The target is a bacterial glycoside hydrolase: MATANTGKKRVIFFLKANPGDEVCVAGTFNNWDATACRLEDSDDTGNFKRSMFLPQGRHEYKFVVNGVWCMDTGCAEWTSNGMGTLNSVLNV

The starting nanobody, numbered sequentially along its chain, is: EVQLVESGGGLVQAGGSLRLFCAASGFTFSRYDMAWLRQAPGKRREWVALISLFGRTLYADSVKDRFTISRDNAKNTVSLQMNSLKPEDTAIYFCARLDGPDGFLWGQGTQVTVSS

All structures and binding effects described here are computed predictions, not experimental measurements.

The first trial puts glutamate in place of the binder's Tyr32, a CDR1 residue resting on target Val68, and leucine in place of CDR3's Gly103, which grazes target Thr85. The predicted effect is strongly negative, and the starting design remains the parent, the best design so far. No reliable pose emerges, so contacts cannot explain the loss.

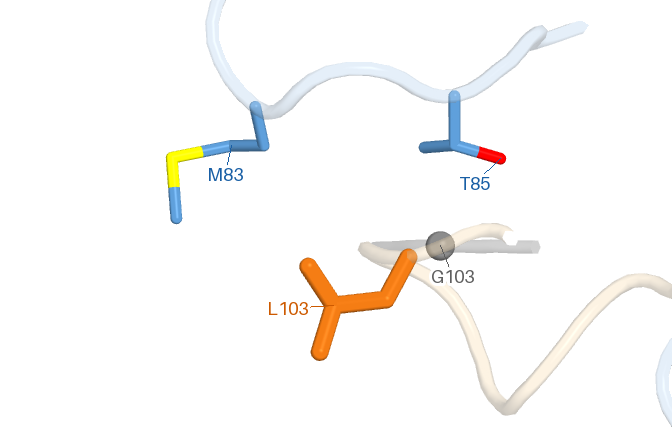
Leucine (orange) in place of Gly103 (gray), with target Met83 and Thr85 (blue). Dashes in these pictures mark polar contacts in a single prediction; the description keeps to bonds found in a majority of the models.

Next come phenylalanine in place of Asp33 (CDR1) and lysine in place of Arg56 (CDR2). The aspartate touches target Cys70 and hydrogen-bonds to the Met71 backbone; the arginine lies against target Lys16 and Thr73 and bonds to the Lys16 backbone. The pair is expected to hurt greatly. The pose is uncertain, but phenylalanine cannot reproduce aspartate's side-chain hydrogen bond, which may contribute.

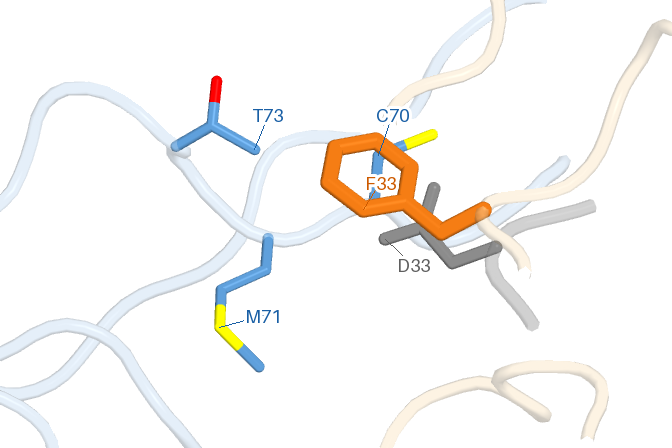
Phenylalanine in place of Asp33, with target Cys70, Met71 and Thr73.

The third trial combines glycine in place of Arg56 with arginine in place of CDR3's Pro101, which sits against target Trp32 and Trp69 and bonds through its backbone to Lys62. The modelled interaction gets stronger, and this variant becomes the parent. Gly56 gives up target Lys16, while Arg101 keeps proline's partners. Arginine may suit the tryptophan rings through cation–π attraction, though neither mutation is tested alone.

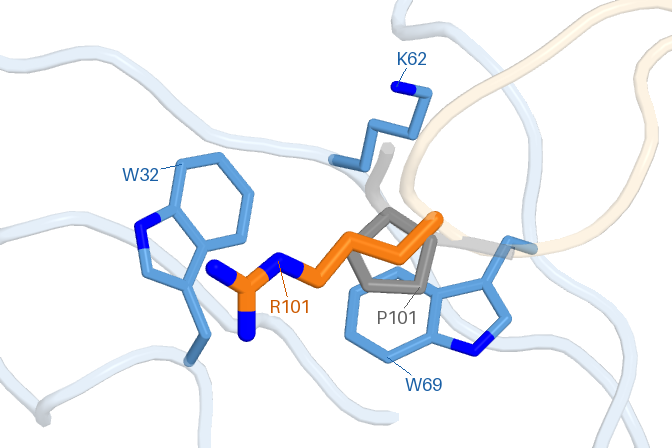
Arginine in place of Pro101, with target Trp32, Lys62 and Trp69.

Asparagine in place of CDR1's Arg31, which bonds to the target's Asn66 backbone, is tried with proline in place of CDR3's Gly100, which brushes target Lys62 and Trp69. The result is a far poorer predicted binder, with no dependable pose. Asparagine may be too short for the bond, or proline may distort the loop.

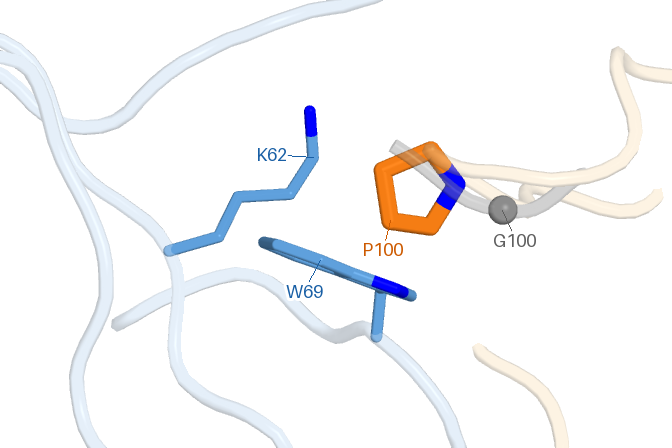
Proline in place of Gly100, overlaid on the parent's pose, with target Lys62 and Trp69.

The fifth trial has histidine in place of CDR2's Phe54, which covers target Leu15, Ala17 and Val65, and proline in place of Gly103, which skims target Met83 to Thr85. The modelled interaction gets much weaker. The complex cannot be placed confidently; a polar ring on a hydrophobic patch and a stiffened CDR3 are both plausible causes.

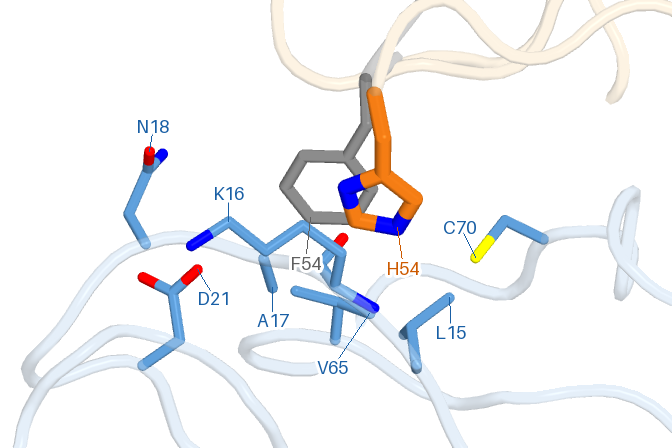
Histidine in place of Phe54, with target residues including Leu15, Ala17 and Val65.

Aspartate in place of CDR2's Tyr59, at the fringe of target Trp78, accompanies tyrosine in place of CDR3's Phe104, which contacts target Thr85 and Leu86. Predicted binding is essentially unchanged, and the parent stays. Asp59 remains peripheral, Tyr104 meets target Gly84 and Thr85, and binder Leu98 leaves target Lys62 and Cys70. This rearrangement appears tolerable.

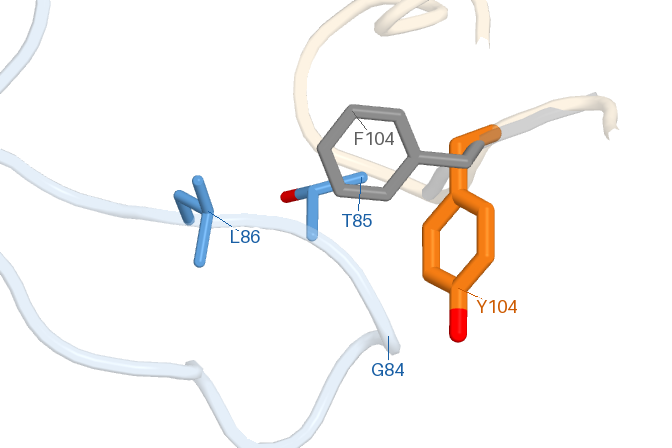
Tyrosine in place of Phe104, with target Gly84, Thr85 and Leu86.

The seventh trial puts arginine in place of Gly56, which only grazes target Thr73, and leucine in place of Phe104. The predicted effect is negative. Arg56 regains its bond to target Lys16, Leu104 rests on target Gly84 alone, and binder Leu98 again loses its contacts. Restoring a hydrogen bond evidently does not guarantee a gain.

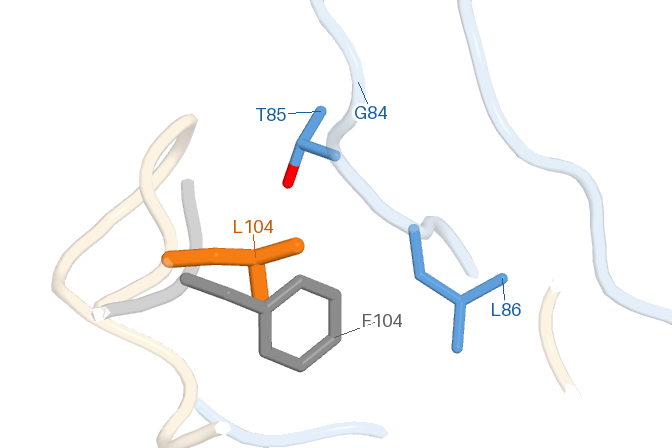
Leucine in place of Phe104, with target Gly84, Thr85 and Leu86.

Within CDR3, alanine in place of Gly100 is then paired with glutamate in place of Asp102, which lightly touches target Gly84 and Thr85. The modelled interaction holds about level, so neither is kept. Ala100 adds a backbone bond to target Lys62 and Glu102 stays marginal, suggesting room for small changes here.

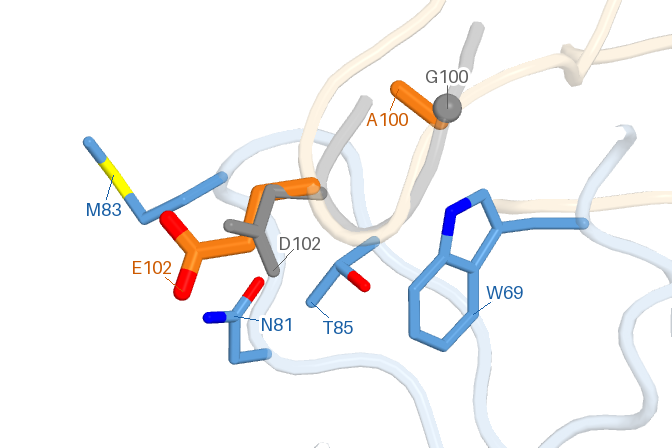
Alanine in place of Gly100 and glutamate in place of Asp102, with target Trp69, Asn81, Met83 and Thr85.

The ninth trial sets leucine in place of Arg31, the partner of target Asn66, and glutamine in place of Gly56, near target Thr73. These mutations are expected to hurt severely. Gln56 hydrogen-bonds to that threonine, but Leu31 merely brushes target Val68. Losing the Asn66 bond is a likely cause, consistent with the earlier asparagine variant.

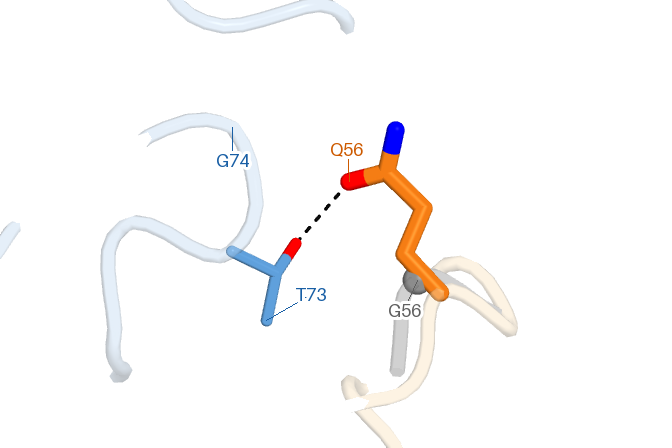
Glutamine in place of Gly56, with target Thr73 and Gly74.

Proline in place of Tyr32, which rests on target Val68, comes with arginine in place of CDR3's Leu98, which lies against target Lys62 and Cys70. This makes a poorer predicted binder. Pro32 has no lasting contact, and neighbouring Arg31 loses its bond. Arg98 reaches target Trp69 and the Leu86 backbone but brings positive charge close to Lys62, so repulsion may compound the CDR1 losses.

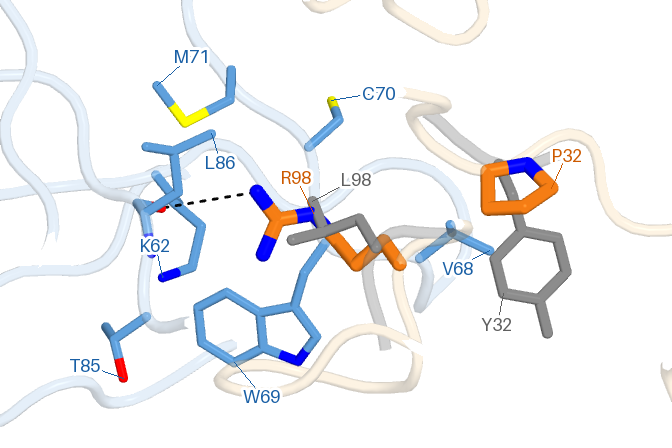
Arginine in place of Leu98 and proline in place of Tyr32, with target residues including Lys62, Val68 and Leu86.

The eleventh trial uses glutamate in place of Leu98, beside target Lys62, and lysine in place of Tyr59, near target Trp78. The predicted effect is positive, and both are carried forward. Glu98 forms a salt bridge with target Lys62 and touches Trp69, although binder Arg101 loses its backbone bond. Since Lys59 stays peripheral, charge pairing is the likelier explanation.

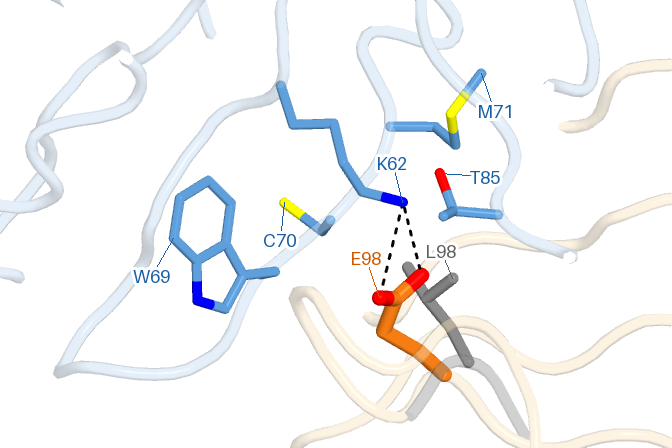
Glutamate in place of Leu98, with target residues including Lys62, Trp69 and Cys70.

Methionine in place of Phe54, on the target's hydrophobic patch, is combined with phenylalanine in place of Gly100, now just grazing target Trp69. The modelled interaction becomes far weaker. Phe100 reaches target Trp32, Lys62, Trp69 and Met83, yet Met54 retains only target Ala17, and binder Leu58 leaves target Trp78. As with histidine, the patch may need phenylalanine's broad nonpolar ring, though bulk at position 100 could also shift the binder.

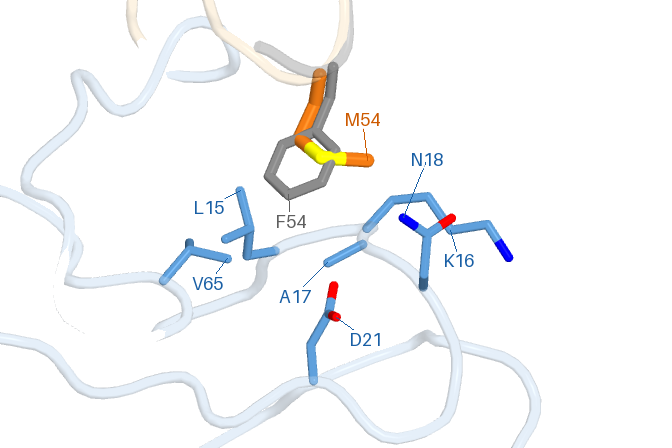
Methionine in place of Phe54, with target residues including Leu15, Ala17 and Val65.

The thirteenth trial returns arginine in place of Gly56, near target Thr73, and proline in place of Arg101, on target Trp32 and Trp69. The reversal is expected to hurt. Arg56 recovers target Lys16 and Pro101 still meets both tryptophans, while binder Leu58 loses target Met71. This agrees with the third trial but again leaves the two effects unseparated.

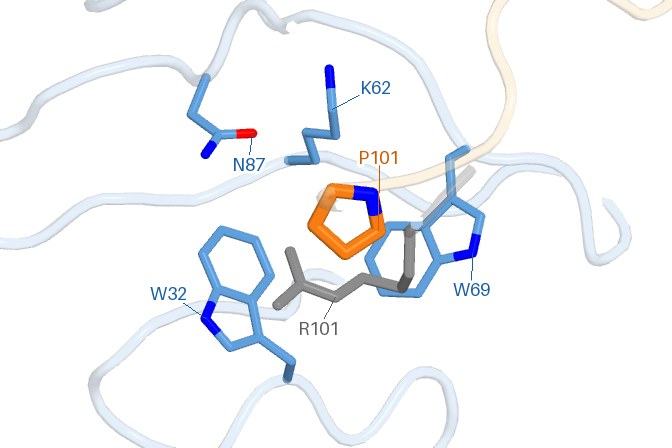
Proline in place of Arg101, with target Trp32, Lys62, Trp69 and Asn87.

Asparagine in place of Asp102, now skimming target Met83, joins isoleucine in place of Phe104, now against target Leu86. The variant is a better predicted binder and becomes the parent. Asn102 brushes target Trp69 and Ile104 settles on target Gly84. Binder Arg31, Phe54 and Glu98 gain contacts with target Val68, Cys70 and Thr85, respectively, although Glu98 leaves Trp69. The benefit may come from reseating the whole interface.

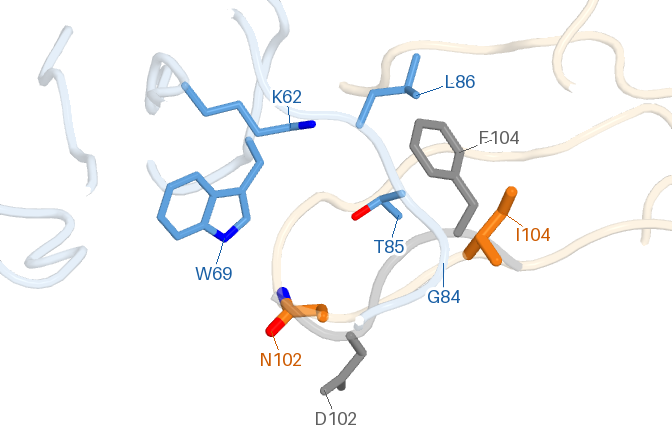
Isoleucine in place of Phe104 and asparagine in place of Asp102, with target residues including Trp69, Gly84 and Leu86.

The fifteenth trial introduces serine in place of Gly100, whose backbone now bonds to target Thr85, and phenylalanine in place of Ile104, on target Gly84. The modelled interaction gets weaker. Phe104 touches target Gly84 and Thr85, but Ser100 lacks the bond, and binder Arg31 and Phe54 lose their new contacts. Either mutation could be undoing the closer fit.

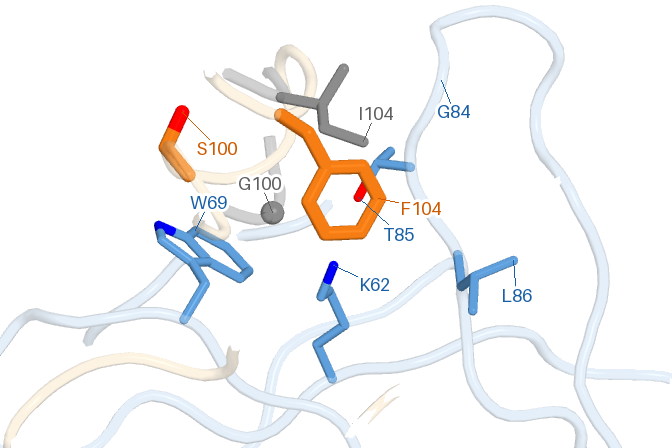
Serine in place of Gly100 and phenylalanine in place of Ile104, with target residues including Gly84 and Thr85.

Threonine in place of CDR2's Ser52, which grazes target Cys70 and Thr73, is tested with tyrosine in place of Arg101, which contacts target Trp32, Trp69 and Met83. The predicted effect is negative. Thr52 presses on target Cys70 and Met71, while Tyr101 keeps both tryptophans and hydrogen-bonds to Trp32. However, binder Gly100 loses its bond to target Thr85; that loss, or the missing positive charge, may outweigh the additions.

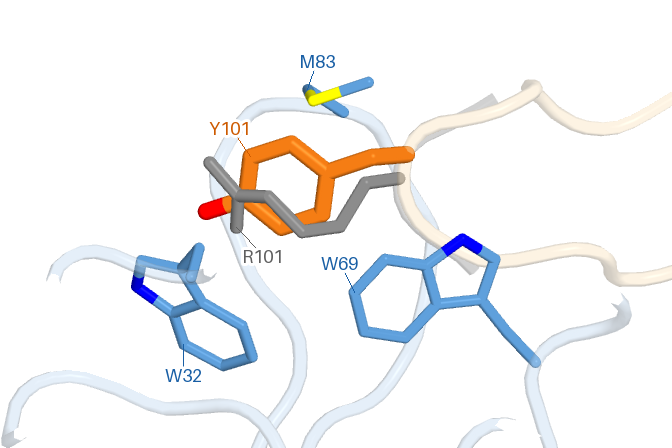
Tyrosine in place of Arg101, with target Trp32, Trp69 and Met83.

The best design comes from the fourteenth trial. Carrying Gly56, Lys59, Glu98, Arg101, Asn102 and Ile104, it is a far better predicted binder than the start, with a confidently modelled interface: EVQLVESGGGLVQAGGSLRLFCAASGFTFSRYDMAWLRQAPGKRREWVALISLFGGTLKADSVKDRFTISRDNAKNTVSLQMNSLKPEDTAIYFCAREDGRNGILWGQGTQVTVSS

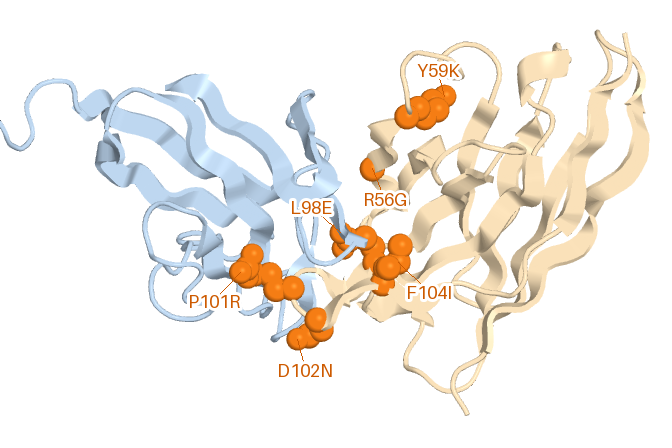
The final complex, with the target pale blue, the binder pale orange and the changed side chains as orange spheres.

Although paired mutations leave individual roles inferred, the predictions favor an acidic residue at binder position 98 facing target Lys62, arginine at 101 against target Trp32 and Trp69, and phenylalanine at 54 over target Leu15, Ala17 and Val65. They favor keeping Arg31 and Asp33 bonded to the target backbone, and Tyr32 on target Val68. The binder's Trp47, Leu50, Leu53 and Leu58, never varied, supply further hydrophobic contact. Glycine at 56 is preferred alongside Arg101, and isoleucine at 104 alongside Asn102. The predictions argue against positive charge at 98, proline or bulk at 100 and 103, and extra contacts gained at the expense of the CDR1 hydrogen bonds or the Phe54 patch.